# Side-chain changes in a minibinder against acyl-CoA thioesterase

The target was acyl-CoA thioesterase.

Target sequence: MYPFLRLAKTIFQSNKKPAISYTQQDEIEFRCHPWDIDMFMEMNNGRILTLYDLGRTALSVKCGLMRTLKQNRWGLVVAGSSVRYRKRVRMFDKITMKTQCVATDDKWFYLEQSMWVKGHPCSSVLIRAGVTSKNGVVPPEQVIDAAGEKPMTSDIPMWVQEWIDSEQHRPWPPTAYQSADDSQVQVSEQ

Starting minibinder: MSEEDKQNLLEILRDDLHTARVLLAQVTIDLSMADNPDYQALVDIYFIGGDPEEDLEYFLMLFGEFGVDDPRAHFQDTIANLERQIALVEAQ

Modelled complex:
Amino acid sequence: MYPFLRLAKTIFQSNKKPAISYTQQDEIEFRCHPWDIDMFMEMNNGRILTLYDLGRTALSVKCGLMRTLKQNRWGLVVAGSSVRYRKRVRMFDKITMKTQCVATDDKWFYLEQSMWVKGHPCSSVLIRAGVTSKNGVVPPEQVIDAAGEKPMTSDIPMWVQEWIDSEQHRPWPPTAYQSADDSQVQVSEQ
Amino acid sequence: MSEEDKQNLLEILRDDLHTARVLLAQVTIDLSMADNPDYQALVDIYFIGGDPEEDLEYFLMLFGEFGVDDPRAHFQDTIANLERQIALVEAQ
């Protein structure tokens, strides 16, 4: 079940906080609930990704993006992610979640997020996110301008650029789409 | 269940109950005061803020996106369920 109450609480708490820039690192805190736990007594991998929504929501409220989306009838989408799981999160753990936009390109925002328990990192994710309108993806430059923010001036971090490059080589449609004839299965190499 | 686990669970359920009650109050205020030009101050406490008509529209759109067609009834049911769960845990 999507954590609607925790999402609403995140919006409320973020709306009470001082405004920040989308390029600053935001933090939120919450607990691992019993219903976040899988059969191995640790937070489920899918639940981890679902809870990362809370961090992006908090940042979007604090940086004025949420208001900007409403005013323009724009939506948010996640176009891709790369997640690293290193340490389990257990029932009742106090989680600090960090969120920061680390790069933009002509279509997407790239956000780095992480979960921390007792000062130790448990997971991290790179999120490729976009703003959408009825006409398709809204370029980040237009979104940033509409929000009254300043464009990023820093170079894209090397590890983010390498991920972007590798994703261009990942086939779409997926190779199983072509597997009706096994002898003709091809992987997009470009 | 250990006493520590019981108290941790109660803390979480009571926090969720508080959040659900705040949401019910917001929905009740917005729906009952949609025509009232002075309700914006209450909306600003609980929502992103701005224009009252835009905030009410955004509120209804957000709940519709999560499949909540009757927000007042939804949060009343949520509260009742949380109160029942808390009572069951307290009785352990």
């Amino acid at each position: 079940m999507y954590p609607f109450l925790r999402l609403a609480k995140t919006i409320f708490q973020s709306n009470k906080k001082p405004a920040i820039s989308y390029t600053q690192q935001d933090e939120i805190e919450f607990r691992c609930h019993p219903w976040d736990i899988d059969m191995f007594m640790e937070m489920n991998n899918g639940r981890i990704l679902t809870l990362y929504d809370l961090g992006r929501t908090a940042l979007s409220v604090k940086c004025g993006l949420m208001r900007t989306l409403k005013q323009n009838r724009w939506g948010l989408v996640v176009a891709g992610s790369s997640v690293r799981y290193r340490k389990r999160v257990r029932m009742f753990d106090k989680i600090t979640m960090k969120t920061q936009c680390v790069a933009t390109d002509d279509k997407w925002f790239y956000l780095e997020q992480s979960m921390w328990v007792k000062g130790h990192p448990c997971s991290s994710v790179l999120i490729r996110a976009g703003v959408t309108s009825k006409n398709g993806v809204v370029p980040p430059e237009q979104v940033i301008d509409a929000a009254g923010e300043k464009p990023m001036t820093s170079d894209i971090p090397m590890w983010v650029q390498e991920w972007i490059d590798s994703e261009q080589h990942r086939p779409w449609p997926p190779t199983a789409y072509q597997s009706a004839d096994d002898s003709q299965v091809q992987v997009s190499e470009q | 269940m250990s006493e520590e686990d019981k108290q941790n669970l109660l803390e979480i359920l009571r926090d969720d109950l508080h959040t659900a009650r705040v949401l019910l109050a917001q929905v009740t205020i917005d729906l009952s005061m949609a025509d009232n030009p002075d309700y914006q101050a209450l909306v600003d406490i609980y929502f992103i803020g701005g224009d009252p008509e835009e905030d009410l529209e955004y509120f209804l759109m957000l709940f519709g996106e999560f499949g909540v067609d009757d927000p007042r009834a939804h949060f009343q049911d949520t509260i009742a369920n949380l109160e029942r769960q808390i009572a069951l845990v307290e009785a352990q």

All structures were computed models of the binder with its target, and all binding outcomes were predicted from them rather than measured.

## 1. Variant p.Ile12Leu + p.Phe75Tyr

The pair p.Ile12Leu + p.Phe75Tyr gave a large predicted loss against the starting design. In binder helix 1, Ile12 had packed against target Arg31, His33, Trp35 and Phe92, while Phe75 in helix 4 had met target Phe4. The variant could not be placed reliably on the target. Either the altered branching or the added hydroxyl may have spoiled a close fit, and the starting sequence remained the working design.

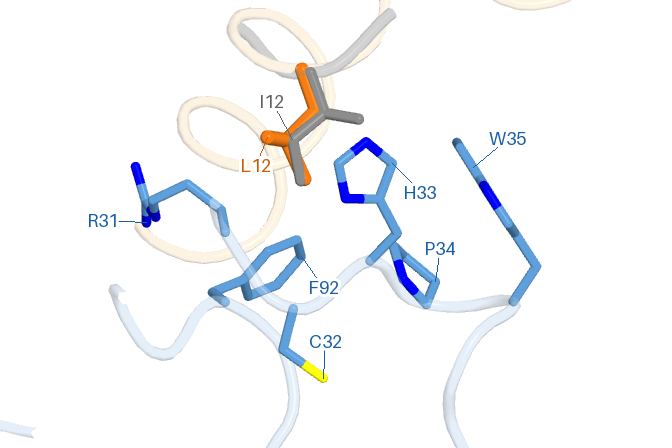
The p.Ile12Leu change near target Arg31, His33, Trp35 and Phe92, with the old side chain gray, the new one orange and target residues blue. In every panel, a dashed line is a polar contact in that particular model; the text goes by what most predictions agree on, which may be fewer bonds.

## 2. Variant p.Tyr58Phe

Predicted binding was essentially unchanged by p.Tyr58Phe, which was not retained. Tyr58 in binder helix 3 had rested on target Met66 and Lys70, and phenylalanine kept only the Lys70 contact. The hydroxyl therefore seemed dispensable at this stage.

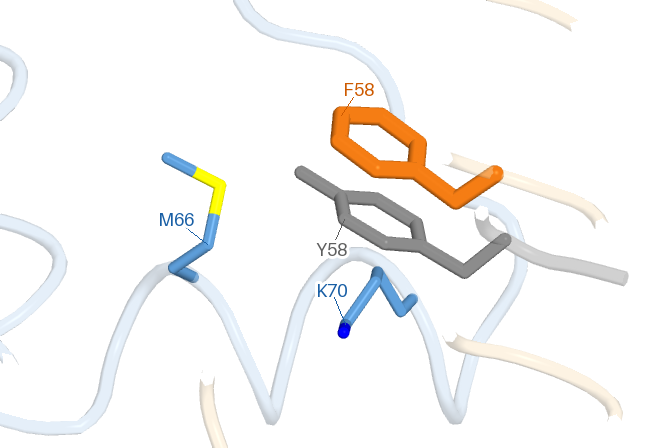
The p.Tyr58Phe change with target Met66 and Lys70.

## 3. Variant p.Asp16Met

A large predicted loss followed p.Asp16Met, and it was discarded. Asp16 in binder helix 1 had packed against target Leu5. Although methionine might seem a natural partner for leucine, no dependable pose emerged, perhaps because the longer side chain lacked room.

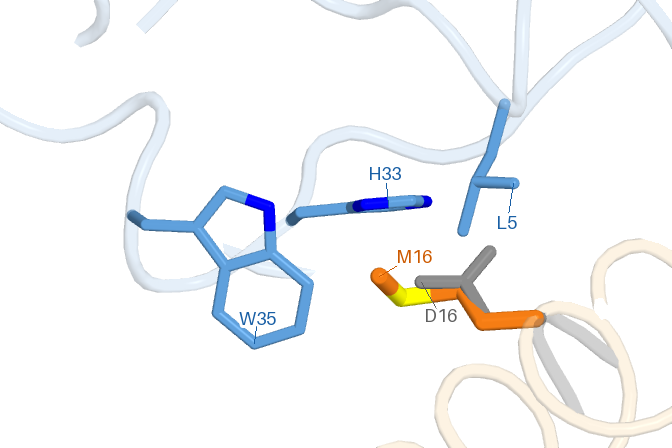
The p.Asp16Met change with target Leu5, His33 and Trp35.

## 4. Variant p.Glu57Asp

The change p.Glu57Asp was neutral in the prediction and was set aside. Neither residue at this position in binder helix 3 touched the target consistently, so shortening the side chain while keeping its charge had little to disturb.

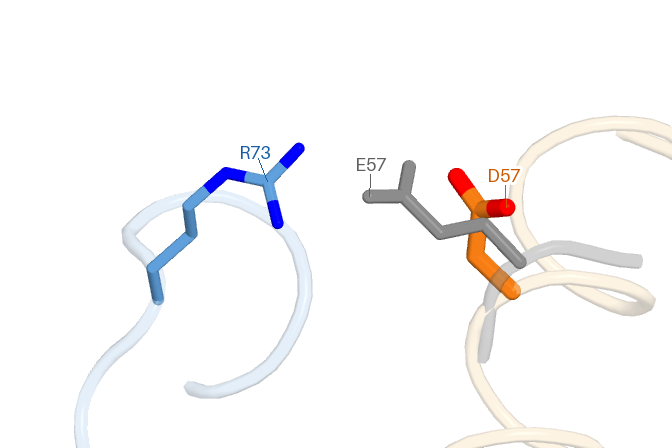
The p.Glu57Asp change with target Arg73.

## 5. Variant p.Pro37Glu

With p.Pro37Glu came a large predicted gain, and this variant became the working design. Pro37 in binder helix 2 had made no stable contact, whereas glutamate formed a salt bridge with target Lys16. The binder also shifted: its Asp38 paired with the same lysine, and its Thr19 and Asp38 packed against target Phe12. The benefit probably reflected both complementary charge and this new seating.

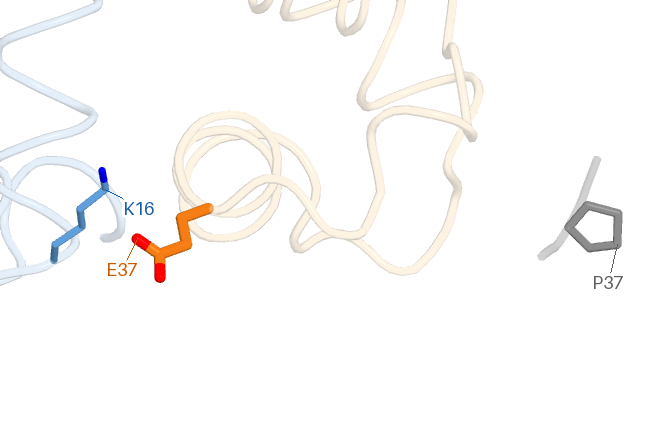
The p.Pro37Glu change with target Lys16, the old binder superimposed on the new pose.

## 6. Variant p.Asp16Trp + p.Leu42Val + p.Tyr46Glu

Combining p.Asp16Trp + p.Leu42Val + p.Tyr46Glu produced a large predicted loss, and none was kept. Binder Trp16 reached beyond target Leu5 to Arg6 and Lys9 and hydrogen-bonded to His33. In binder helix 2, however, the shorter Val42 lost target Phe12, and Glu46 only grazed target Lys16, giving up the tyrosine's backbone hydrogen bond with target Lys70. The pose moved, and binder Thr19 and Asp38 also left Phe12. Uncovering that ring may have outweighed the tryptophan's added contacts.

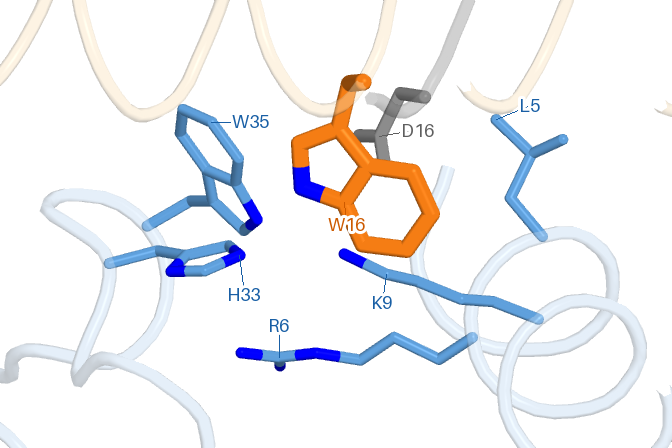
The p.Asp16Trp change with target Leu5, Arg6, Lys9, His33 and Trp35.

## 7. Variant p.Thr19Ala

On its own, p.Thr19Ala caused a large predicted loss and was rejected. Thr19 in binder helix 1 had packed against target Leu5 and Phe12, but alanine merely brushed Leu5 and Lys9. Farther away, binder Asp44 lost its hydrogen bond to target Asn15, and binder Ile48 left target Arg67 and Gln71. Threonine's modest bulk apparently helped seat the wider interface.

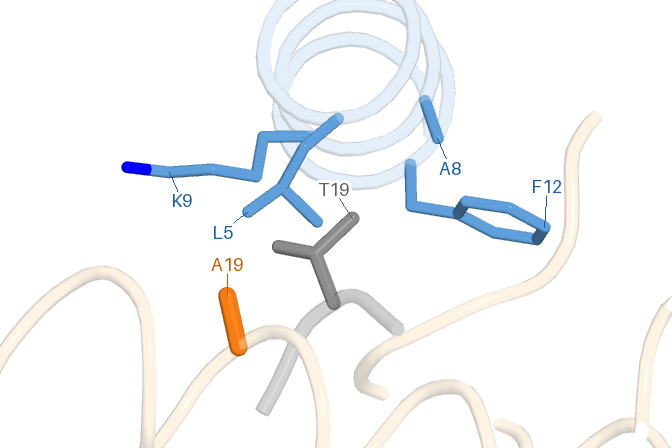
The p.Thr19Ala change with target Leu5, Ala8, Lys9 and Phe12.

## 8. Variant p.Asn8His + p.Ile29Ala + p.Tyr46Phe

The set p.Asn8His + p.Ile29Ala + p.Tyr46Phe yielded a predicted gain, and all three entered the working design. In binder helix 1, His8 kept the asparagine's contact with target Phe92 and added packing against Arg31. Phe46 exchanged a backbone hydrogen bond with target Lys70 for packing on Met66, a suitably nonpolar partner. Binder loop position 29 stayed clear of the target. Binder Leu9 gained target Trp35, while binder Glu11 lost its salt bridge to Arg31. Improved packing was a plausible cause, but no single change could be credited.

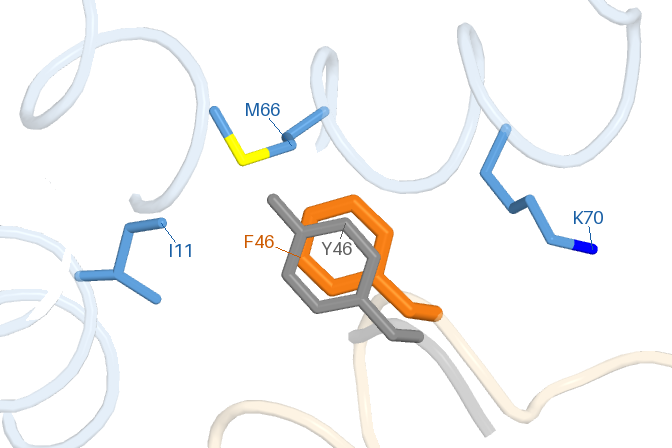
The p.Tyr46Phe change with target Ile11, Met66 and Lys70.

## 9. Variant p.Asp55Leu

Introducing p.Asp55Leu led to a large predicted loss, so aspartate stayed. Asp55 in binder helix 3 had formed a salt bridge with target Lys70, whereas leucine found no lasting partner. The neighboring bridge from binder Glu54 to target Arg73 also disappeared. New packing by binder Ile45 and Phe46 did not compensate, suggesting that this basic patch needed opposing charge.

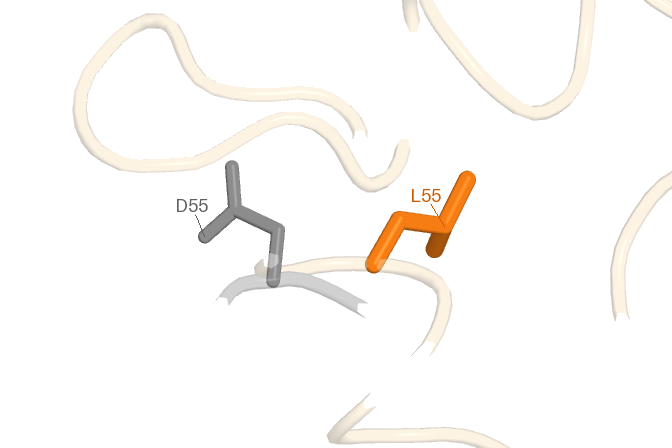
The p.Asp55Leu change, with the old binder superimposed on the new pose and no target residue near enough to draw.

## 10. Variant p.Ala20Gly + p.Leu23Asn + p.Asp44Ser

A large predicted loss resulted from p.Ala20Gly + p.Leu23Asn + p.Asp44Ser, and the set was dropped. In the binder, Ala20 had lightly touched target Leu5, Leu23 had packed on Ala8, and Asp44 had made a hydrogen bond to Asn15 and a backbone hydrogen bond with Arg67. The variant had no trustworthy pose. Glycine could have loosened helix 1, asparagine weakened nonpolar packing, or serine fallen short of its partners; these possibilities were not separated.

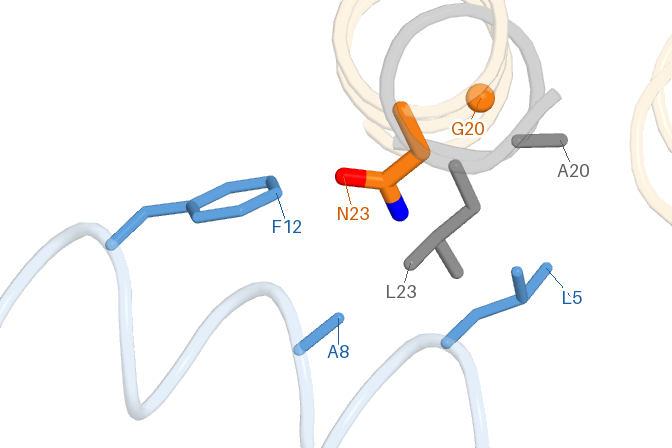
The p.Leu23Asn and p.Ala20Gly changes with target Leu5, Ala8 and Phe12, the variant superimposed on the earlier pose.

## 11. Variant p.Asp5Glu + p.Ala41Glu

Together, p.Asp5Glu + p.Ala41Glu brought a large predicted loss and were not adopted. Binder position 5 packed on target Phe92 with either residue. Ala41 in helix 2 had fitted against target Phe12 and Asn15, whereas glutamate hydrogen-bonded to Asn15 and touched Lys16 but left Phe12. Binder Asp44 also lost its backbone hydrogen bond with target Arg67. Position 41 was the likelier culprit, since a long, charged side chain could have disrupted a snug site.

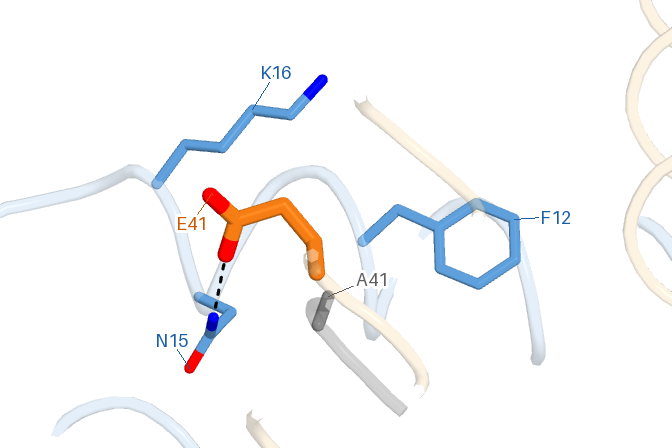
The p.Ala41Glu change with target Phe12, Asn15 and Lys16.

## 12. Variant p.His18Asn + p.Glu65Leu

The pair p.His18Asn + p.Glu65Leu gave a predicted gain and joined the working design. Neither original residue had engaged the target steadily. Afterwards, Asn18 in binder helix 1 only skimmed target Phe12, and loop residue Leu65 remained unengaged, so direct contacts did not explain the result. Elsewhere, binder Thr19 gained target Ala8 and Lys9, and binder Ala41 traded packing on target Asn15 for a backbone hydrogen bond. Binder Glu37 and Ile48 lost packing on target Lys16 and Arg67, respectively.

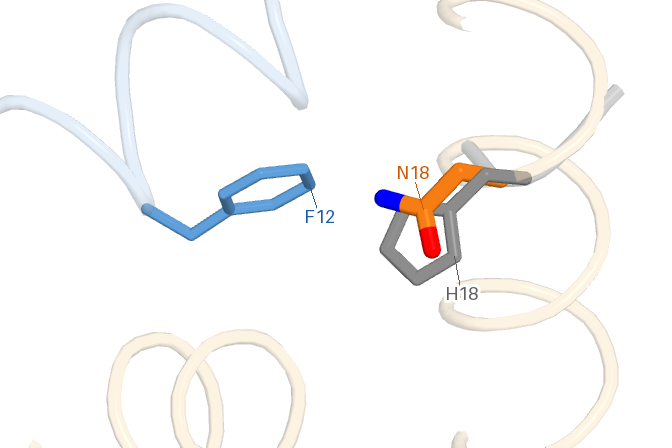
The p.His18Asn change with target Phe12.

## 13. Variant p.Glu37Arg

Reversing a charge with p.Glu37Arg incurred a predicted loss, and glutamate was retained. Both residues made only marginal contact with target Lys16, but arginine may have been repelled by it. Binder Phe46 and Ile48 also lost contacts with target Lys70, and binder Tyr58 with target Arg73.

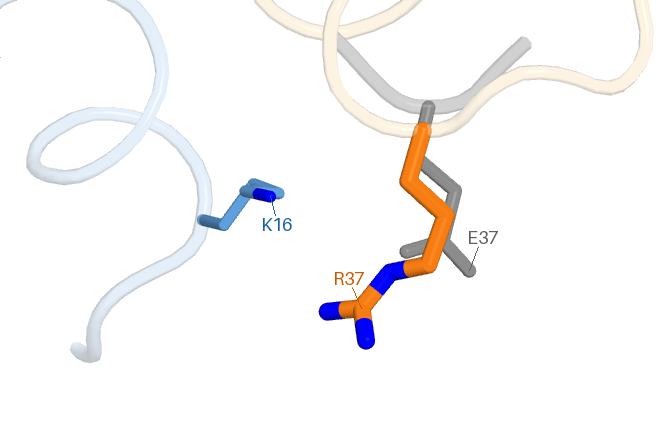
The p.Glu37Arg change with target Lys16.

## 14. Variant p.Asp38Glu + p.Ile45Leu

Though conservative, p.Asp38Glu + p.Ile45Leu produced a predicted loss and was not carried forward. Binder Glu38 stayed on target Phe12 but lost the salt bridge to Lys16, which binder Glu37 took over. Binder Leu45 kept target Asn15 but missed Val61 and Met66, both of which isoleucine had reached. Binder Ala41 also left Phe12. Side-chain length or branching thus appeared to matter in helix 2 even with the chemistry preserved.

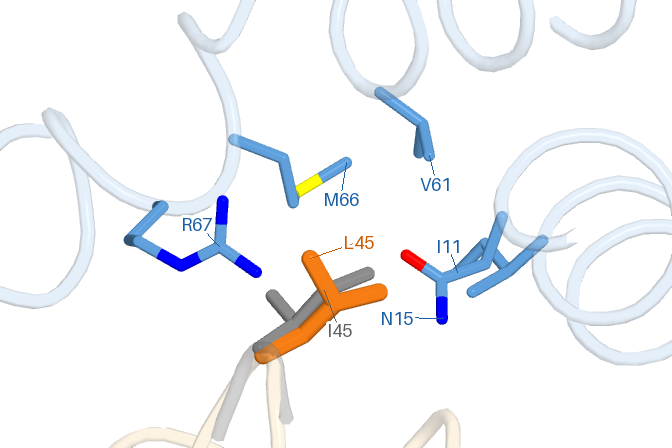
The p.Ile45Leu change with target Ile11, Asn15, Val61, Met66 and Arg67.

## 15. Variant p.Phe63Tyr + p.Gly64Glu

A predicted loss accompanied p.Phe63Tyr + p.Gly64Glu, leaving the working design as it was. Phe63 in binder helix 3 had nestled against target Leu7, Ala8 and Ile11, while tyrosine lay on Phe4 instead. In the adjoining loop, Glu64 lost glycine's faint contact with Phe4. Binder Thr19 and Leu42 also left Ala8 and Ile11, respectively. The hydroxyl may have been unwelcome on this nonpolar surface, although replacing a flexible glycine could have contributed.

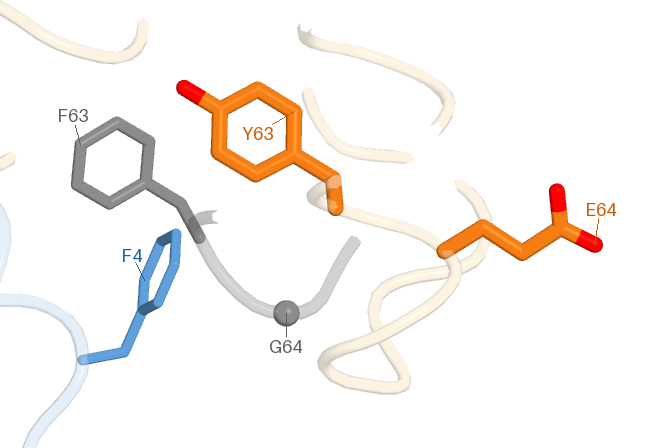
The p.Phe63Tyr and p.Gly64Glu changes with target Phe4, the old binder superimposed on the new pose.

## 16. Variant p.Asp38Tyr + p.Phe63Tyr

For p.Asp38Tyr + p.Phe63Tyr the predicted loss was large, and neither was kept. Binder Tyr38 packed on target Lys9 and Phe12 but gave up the salt bridge to Lys16, which again passed to binder Glu37. Binder Tyr63 once more abandoned target Leu7, Ala8 and Ile11 for Phe4. This recurrence supported a preference for phenylalanine, though the change was never tested alone.

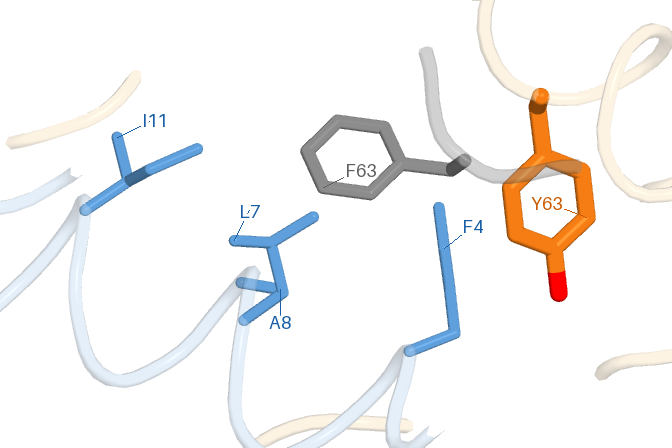
The p.Phe63Tyr change with target Phe4, Leu7, Ala8 and Ile11.

## The resulting design and the target's preferences

The best design was variant 12, carrying p.Asn8His + p.His18Asn + p.Ile29Ala + p.Pro37Glu + p.Tyr46Phe + p.Glu65Leu. It showed a large predicted gain over the start and a confidently modeled interface.

Final sequence: MSEEDKQHLLEILRDDLNTARVLLAQVTADLSMADNEDYQALVDIFFIGGDPEEDLEYFLMLFGLFGVDDPRAHFQDTIANLERQIALVEAQ

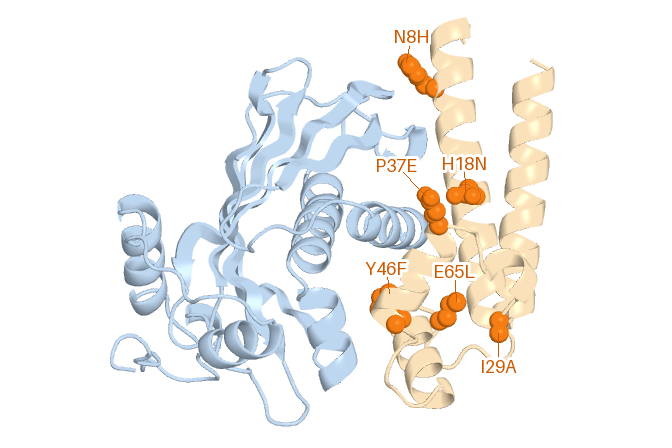
The final complex, with the target pale blue, the binder pale orange and side chains differing from the start as orange spheres.

The predictions favored close packing along the target helix bearing Leu5, Ala8, Ile11 and Phe12. The binder supplied this through compact Thr19 and Ala41 and nonpolar Leu23, Leu42 and Phe63. On one side, binder Ile45 and Phe46 covered target Met66; on the other, His8, Leu9, Ile12 and Leu13 covered the patch around target Trp35 and Phe92.

Around this packing, the models favored acidic binder residues facing basic target ones: Glu37 and Asp38 near Lys16, and Glu54 and Asp55 at Lys70 and Arg73. Binder Asp44 linked target Asn15 and Arg67.

Among single changes, the predictions argued against shrinking binder Thr19, replacing Asp16 with methionine, removing the charge at Asp55 or reversing it at Glu37. Less certainly, because the changes came in groups, they disfavored enlarging binder positions 38 and 41, swapping isoleucine for leucine at 12 or 45, and adding a hydroxyl to Phe63.